# Minibinder variants against an Aliidiomarina ABC-type transport auxiliary lipoprotein

The target was the ABC-type transport auxiliary lipoprotein component domain-containing protein from Aliidiomarina.

Target sequence: MRRLLAVCFSGLLLAGCATSPQMPETVQINLPLRLSSPTQHLPLIQLQVQDQRGQSHVLRVEHNQDHAEFATTNVPLATLISEELAKHWRISSQSPLQLTLYIEDALIRVQHVNQEYQTSQTIRLRLQGQHRNHTITRRYQTVITGAPLRTADYERWQRSFNQGLTDTIQQLLDDPELQQWLRQQSQ

Starting binder sequence: MFYILTIRLDGDLDADEQRRLDELLAEFEPASRDGDLTAAVLAEFAERVRAVGGGRVSVEPRFRRQ

Co-folded model of the target and the binder:
């Protein structure tokens, strides 16, 4: 009886230890943006961030023609971006200077083809500024591809999404054309 | 290895310019998967993308390990 219990217990442990990594329900967003120059010479900004994506997920894994998995962000992406920009700009709902940021695309797409996971990633943002009769339109896009992987690596794909989004927002914050236009509105 | 194009655009492209940009970006993805991208080839893609907008498009090509 002791020998049978020991064998069953050992067999149960071996059988129960194998689990595969799973797609996360949400992508955790962390945007390690570089500190910008002081904004004391920039005007107050009325900021709006609008999500214009057709779908809210940011990670799509297509295992085959019939099966795909999707993950969204843990907080609405427009909210996350708005909060990050508010750390770099002086925001006021009363400002006549209006900036609207449109999220047009924000996706890492992974396809399992020929026993390999292939990635493509696009982040596309459009900024419209208006102050009185002056307007600006700027667009920021990052396209990323990576070497194929033979095994799923959901953490790598999440890090890649975070880095691509960070890079695109950093391009916006460091845009000398936008900075010049904003300074002109404060005069 | 990741192959990256970061693009800034002043204003909008017209329909023909947008089509040319989309075609160039569509070339980028297969080339990166075939493993034939070198720094010189990536720089050539970046120059072709810059040419689409007549100076309204700036492009930063990069490689990144992760």
């Amino acid at each position: 009886m002791r020998r049978l219990l020991a064998v069953c217990f050992s067999g149960l442990l071996l059988a129960g230890c194998a689990t595969s990594p799973q797609m996360p329900e949400t992508v955790q967003i962390n945007l390690p943006l570089r500190l910008s120059s002081p904004t004391q010479h920039l005007p107050l900004i009325q900021l709006q961030v609008q999500d214009q994506r057709g779908q809210s997920h940011v990670l799509r894994v297509e295992h085959n023609q019939d099966h795909a998995e999707f993950a969204t962000t843990n907080v609405p992406l427009a909210t996350l971006i708005s909060e990050e920009l508010a750390k770099h700009w002086r925001i006021s709902s009363q400002s006549p200077l209006q900036l609207t940021l449109y999220i047009e695309d924000a996706l890492i797409r992974v396809q399992h083809v020929n026993q390999e996971y292939q990635t493509s990633q696009t982040i596309r943002l459009r900024l419209q500024g208006q102050h009185r009769n002056h307007t600006i339109t700027r667009r920021y896009q990052t396209v990323i591809t990576g070497a194929p992987l033979r095994t799923a690596d959901y953490e790598r794909w999440q890090r890649s999404f975070n880095q691509g989004l960070t890079d695109t927002i950093q391009q916006l914050l460091d845009d000398p054309e936008l900075q010049q236009w904003l300074r002109q509105q404060s005069q | 290895m990741f192959y990256i194009l970061t693009i800034r655009l002043d204003g909008d492209l017209d329909a023909d310019e947008q089509r040319r940009l989309d075609e160039l970006l569509a070339e980028f993805e297969p080339a990166s998967r075939d493993g034939d991208l070198t720094a010189a080839v990536l720089a050539e893609f970046a120059e072709r993308v810059r040419a689409v907008g007549g100076g309204r498009v700036s492009v930063e090509p990069r490689f990144r390990r992760q």

All structures, and all judgments of whether a mutation raised, lowered or preserved binding, were computed rather than measured.

## The binder's strands and the target's helical face

Against the starting sequence, the first parent, R8A lost heavily on predicted binding. R8, in the binder's first strand, had rested against target Y140, Q171 and D175 and hydrogen-bonded to both the side chain and backbone of Q171. With alanine there, the binder could not be placed reliably on the target. A methyl group probably left too much of this site unfilled, though the variant could not separate lost bulk from lost hydrogen bonds.

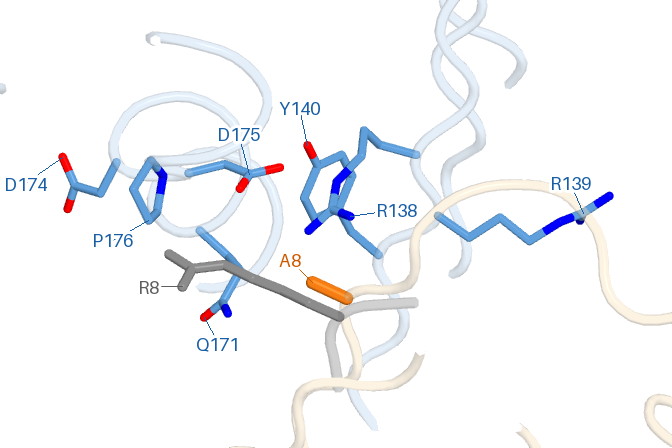
R8A near target Y140, Q171 and D175, with the old side chain in gray, the new one in orange and target residues in blue. The close-ups each come from a single predicted structure, whose polar contacts are dashed; the discussion ignores those that don't recur across predictions.

R62E was likely neutral for binding relative to the parent sequence, and R62 was retained. This arginine in the binder's second strand had formed a salt bridge with target D167. Glutamate made no consistent contact, and binder R64 no longer lay against target Q163. Since even a charge reversal was tolerated, the salt bridge appeared to contribute little.

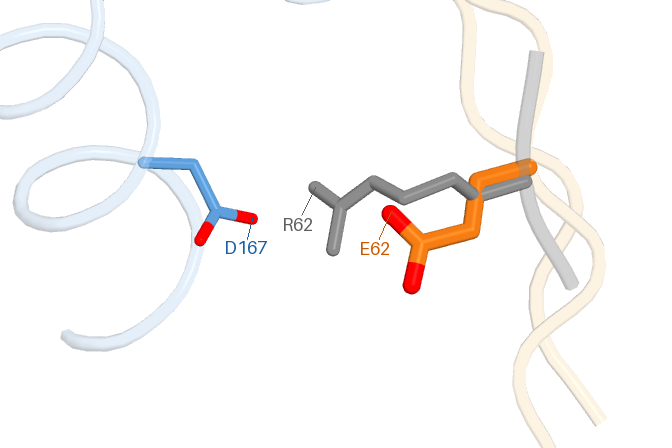
R62E with target D167.

## Along the target strand from Q141 to T145

The L25M variant had weaker predicted binding than the parent sequence and was dropped. Leucine and methionine at this position in the binder's first helix both touched target V143, while a hydrogen bond from binder E60 to target Q171 disappeared elsewhere. Branched leucine may have fitted the valine better than flexible methionine, but the contacts did not settle the cause.

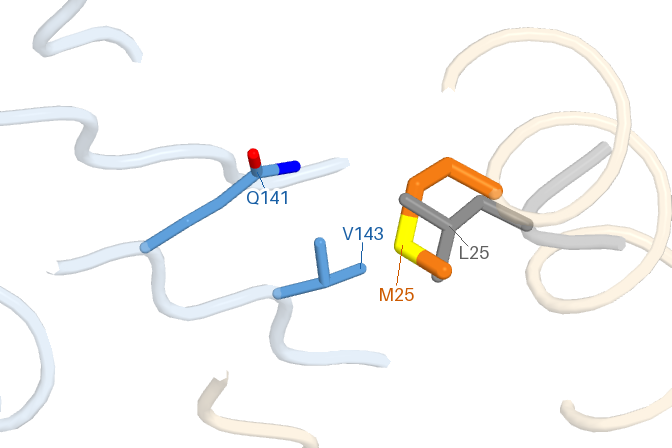
L25M with target Q141 and V143.

Under Y3H, the modelled affinity did not move appreciably, and tyrosine stayed. Either residue in the binder's first strand paired backbone to backbone with target T145, an interaction that needs no particular side chain. Binder M1 lost its backbone hydrogen bond to target A147 and binder F2 lost touch with target S160, at no evident cost.

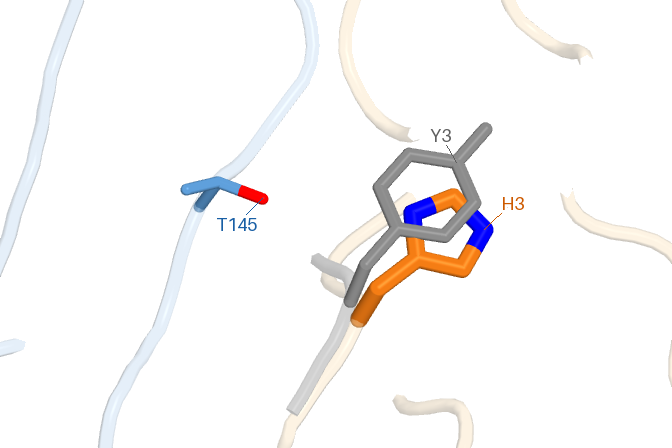
Y3H with target T145.

Predicted binding by the T6N variant surpassed that of the parent sequence. Threonine in the binder's first strand had lain against target Q171. Asparagine kept that contact and added a hydrogen bond to target T142, plausibly because its amide reached farther than threonine's hydroxyl. Binder Q18 also gained a hydrogen bond to target R139, while side-chain hydrogen bonds were lost from binder R8 and E60 to target Q171 and from binder R33 to target Q118. T6N was carried forward into the parent sequence.

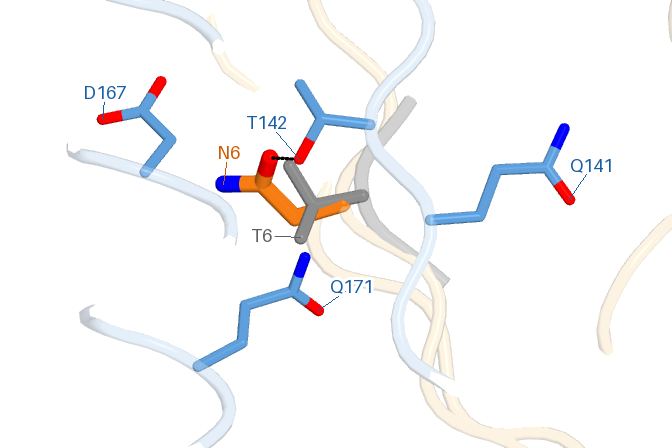
T6N with target Q141, T142, D167 and Q171.

For N6S, the computed outcome against the new parent was strongly negative, so N6 remained. Serine still touched target Q171 but made no hydrogen bond to T142. Binder I7 also lost its packing with target Q141, and binder Q18 its hydrogen bond to target R139. Neither serine nor threonine had bonded to T142, suggesting that this site needed a polar group with more reach than a short hydroxyl side chain offers.

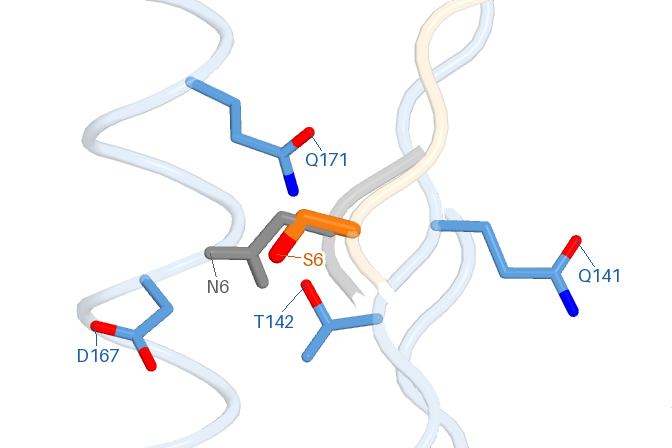
N6S with target Q141, T142, D167 and Q171.

## The binder's loop, first strand and helix

Against the parent sequence, L13Q likely lost on binding and was not kept. Leucine, in the loop after the binder's first strand, had only grazed target R139, whereas glutamine settled against it. The added contact did not explain the result. One possibility was that hydrophobic leucine helped hold the binder's own loop in shape.

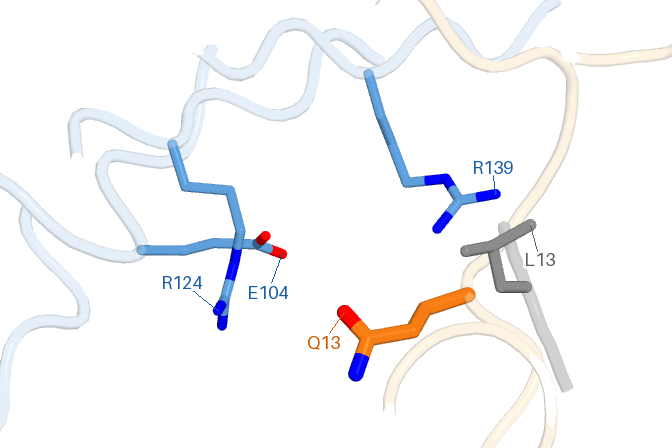
L13Q with target E104, R124 and R139, the old binder laid onto the new pose.

I4A was likely detrimental to binding relative to the parent sequence, and isoleucine stayed. Both residues touched target I144 from the binder's first strand. Binder R33 regained its hydrogen bond to target Q118, while binder Q18 lost the one to target R139. Alanine offers less hydrophobic surface and favors strands less than isoleucine does, and either could have mattered.

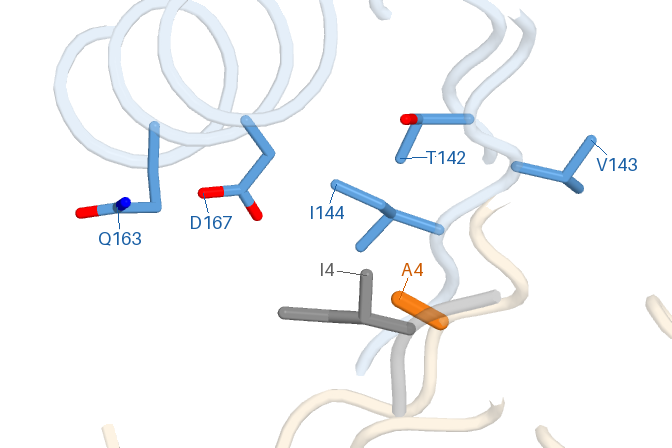
I4A with target T142, V143, I144, Q163 and D167.

Y3H was assessed again, now in the parent carrying N6, and its predicted binding was on par with that parent's. The backbone pairing between binder position 3 and target T145 persisted, and no other contact changed. This again suggested that the main chain mattered more than the choice of ring. Tyrosine was retained.

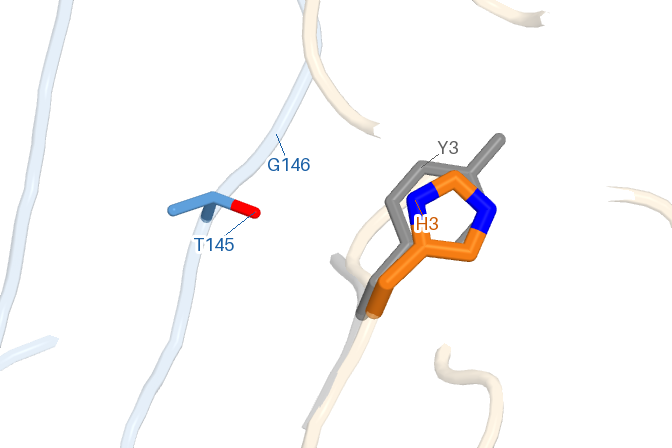
Y3H with target T145 and G146.

Under L25H, the modelled affinity fell sharply, and the parent was unchanged. Histidine still touched target V143, but binder F28, about a helical turn away, no longer did. The hydrogen bond from binder Q18 to target R139 also vanished. A flat, polar ring probably suited this hydrophobic patch poorly. Together with L25M, the result pointed to a need for both nonpolar character and a leucine-like shape.

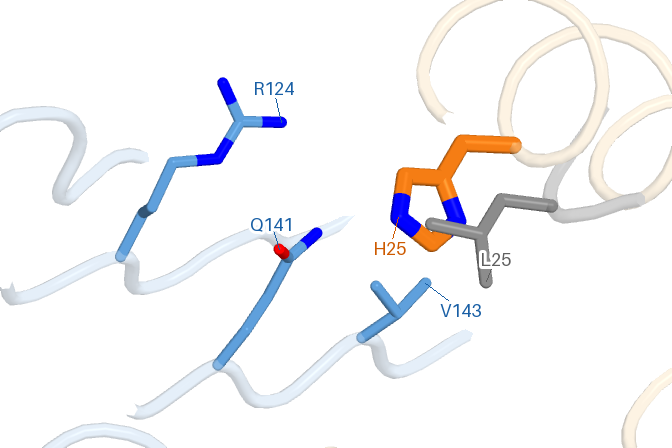
L25H with target R124, Q141 and V143.

## Around target T145 and the adjoining loop

Predicted binding by the S32G variant far surpassed that of the parent sequence. Serine in the binder's first helix had hydrogen-bonded to target T145, whereas glycine only brushed T145, G146 and A147. Around it, however, binder Y3 came to rest against T145, the backbone of binder E29 hydrogen-bonded to T145, and binder R33 recovered its hydrogen bond to target Q118. Removing the side chain may have let the helix sit closer, which would have been worth more than serine's own bond. S32G joined T6N in the parent.

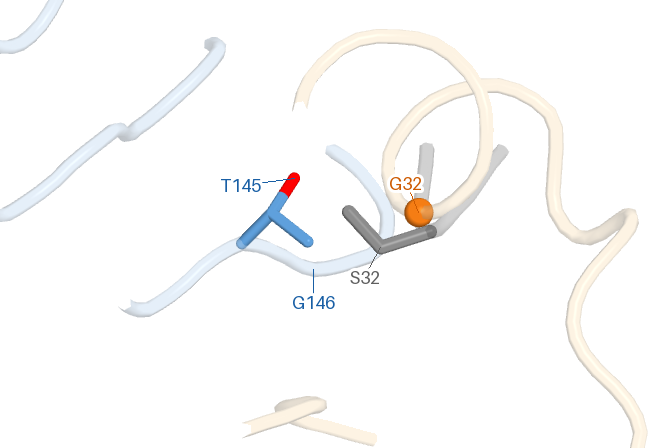
S32G with target T145 and G146.

For R33A, the computed outcome against this parent was flat, and R33 stayed. Arginine in the binder's first helix had both leaned on target Q118 and hydrogen-bonded to it. Alanine kept only the packing, while binder M1 regained its backbone bond to target A147. The hydrogen bond to Q118, which had come and gone in earlier variants, appeared dispensable.

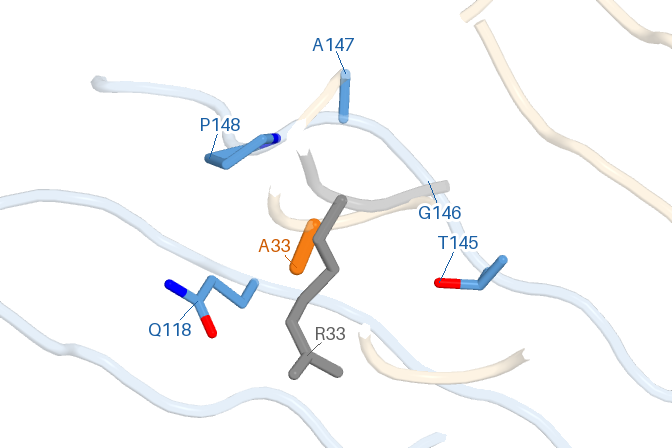
R33A with target Q118, T145, G146, A147 and P148.

## The site beside target Y140 and Q171

Against the parent sequence, R8I likely tied on binding and was not adopted. Isoleucine stayed in contact with target Y140 and Q171 but gave up arginine's contact with D175 and its hydrogen bond to the Q171 backbone. Elsewhere, binder M1 bonded to the backbone of target A147 and binder E29 touched target S120. Although R8A had been tried in an earlier parent, the contrast suggested that position 8 needed bulk against Y140 and Q171 more than positive charge.

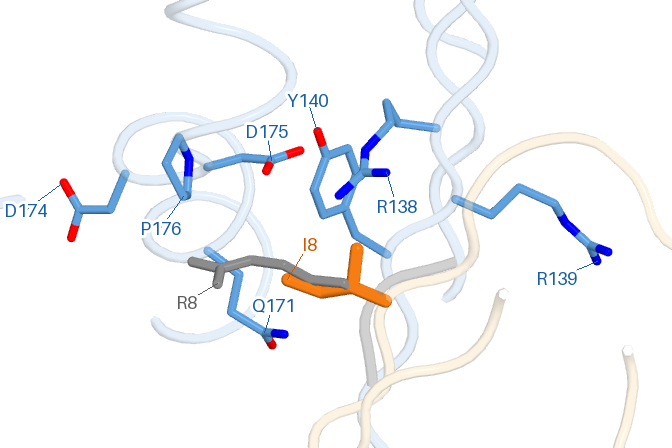
R8I with target Y140, Q171, D174 and D175.

## The flanks of the strand pairing

G35R was likely neutral for binding relative to the parent sequence, so glycine was kept. This binder loop position had made no lasting contact, and arginine reached out to form a salt bridge with target E116. Binder E29 also touched target S120, while binder R33 lost its hydrogen bond to target Q118. A peripheral salt bridge may have gained little because its charges could be satisfied about as well by water.

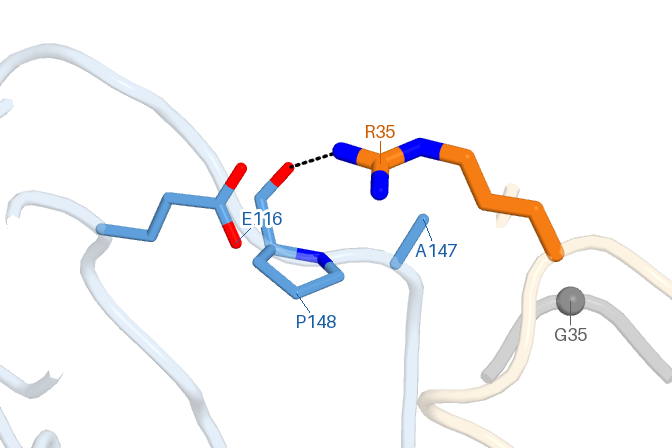
G35R with target E116, A147 and P148.

The F2L variant had stronger predicted binding than the parent sequence. Phenylalanine, at the start of the binder's first strand, had contacted target I144 and S160, and leucine kept only I144. Meanwhile, binder Y3 settled against target G146, and binder G32 formed a backbone-to-backbone hydrogen bond with target A147. The smaller side chain may have preserved the useful hydrophobic contact while letting its neighbors approach the target loop. F2L was added to the parent.

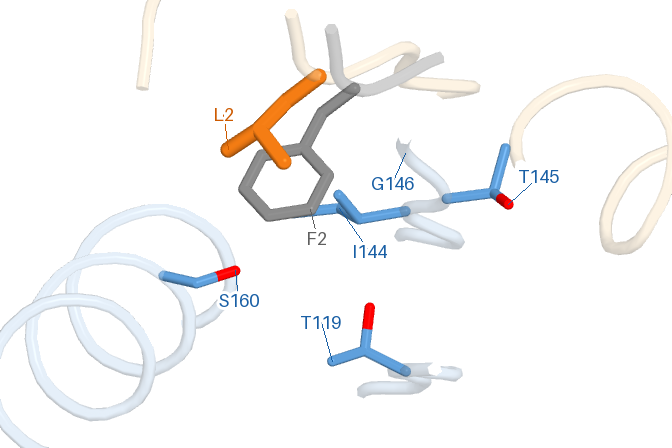
F2L with target I144, T145, G146 and S160.

Under E29Q, the modelled affinity moved downward, and the mutation was discarded. Glutamate in the binder's first helix had hydrogen-bonded to target T145 through its backbone, whereas glutamine hardly met T145. Binder G32 lost its bond to target A147, and binder R33 came away from target Q118. New contacts from binder F28, P30 and Q66, to target I144, T145 and R156 respectively, did not compensate. The helix appeared to have shifted, though the contacts did not show why removing the charge would cause this.

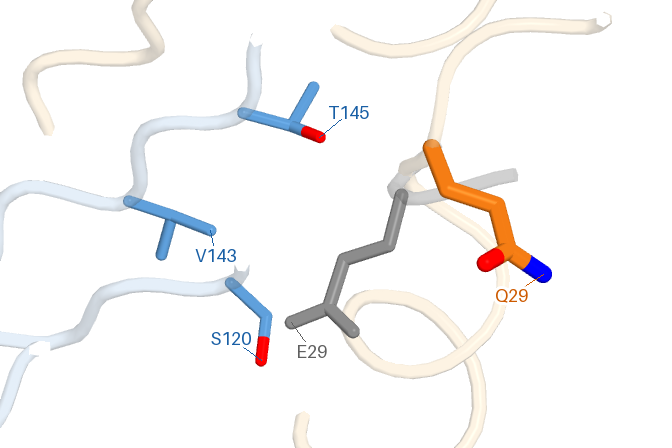
E29Q with target S120, V143 and T145.

Predicted binding by the L9I variant resembled that of the parent sequence, and leucine remained. Both residues, in the binder's first strand, paired with the backbone of target R139 and lay against that residue. The two isomers offer similar hydrophobic bulk, and the position of the branch seemed unimportant here.

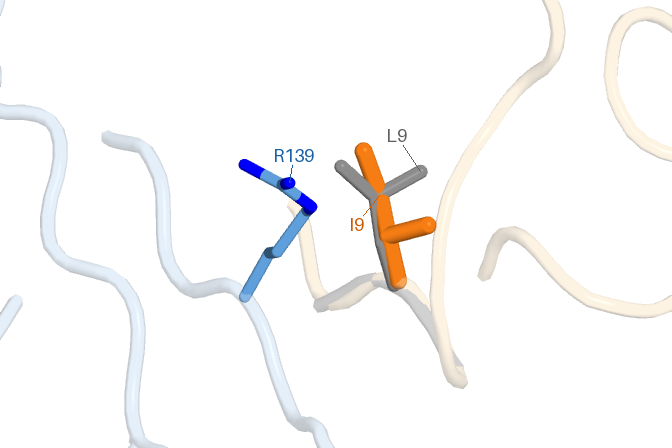
L9I with target R139.

For E29R, the computed outcome against the parent sequence was negative, so E29 was retained. Arginine only skimmed target S120 and T145, and the backbone hydrogen bond to T145 was lost. As with glutamine, binder G32 parted from target A147 and binder R33 from target Q118. Binder L2, F28 and Q66 gained contacts with target S160, I144 and R156, respectively. That neutral and positive replacements had such similar effects suggested that glutamate's negative charge helped position the helix, although no salt bridge with the target showed how.

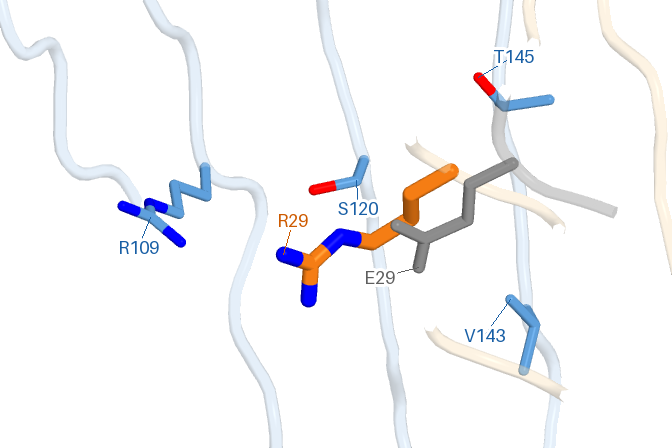
E29R with target R109, S120, V143 and T145.

## The resulting complex

The best design overall carried F2L, T6N and S32G. Its predicted binding was far stronger than that of the starting sequence, and its interface was modelled with confidence.

Final binder sequence: MLYILNIRLDGDLDADEQRRLDELLAEFEPAGRDGDLTAAVLAEFAERVRAVGGGRVSVEPRFRRQ

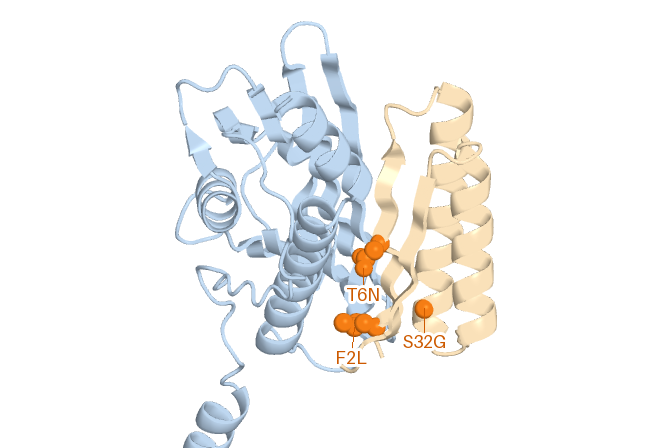
The whole final complex, with the target in pale blue, the binder in pale orange and side chains that differ from the start as orange spheres.

## What the target wants from a binder

The predictions favored a binder strand paired along the target's strand, with the backbones of binder positions 3, 5, 7, 9 and 11 meeting target T145, V143, Q141, R139 and T137. Conservative changes at positions 3 and 9 were tolerated. The intervening side chains were more selective: leucine over phenylalanine at 2 and isoleucine over alanine at 4, both against target I144; asparagine at 6 to reach target T142; and a bulky residue at 8, arginine or isoleucine, against target Y140 and Q171.

On the binder's helix, the predictions favored leucine at 25, sharing target V143 with binder F28, along with glutamate at 29 and glycine at 32. That combination accompanied backbone hydrogen bonds to target T145 and A147. Leucine was also preferred to glutamine at loop position 13, for unclear reasons.

The models argued against small side chains at 4, 6 and 8, histidine or methionine at 25, glutamine or arginine at 29, and serine at 32. Removing the salt bridge to target D167 from position 62, removing the hydrogen bond to target Q118, or adding a salt bridge to target E116 made little predicted difference. The salt bridges from binder D10 and D12 to target R138 and R139 were present in the final design but went untested. Overall, the predictions favored a close fit along the target's strand and adjoining loop over extra charged contacts at the rim.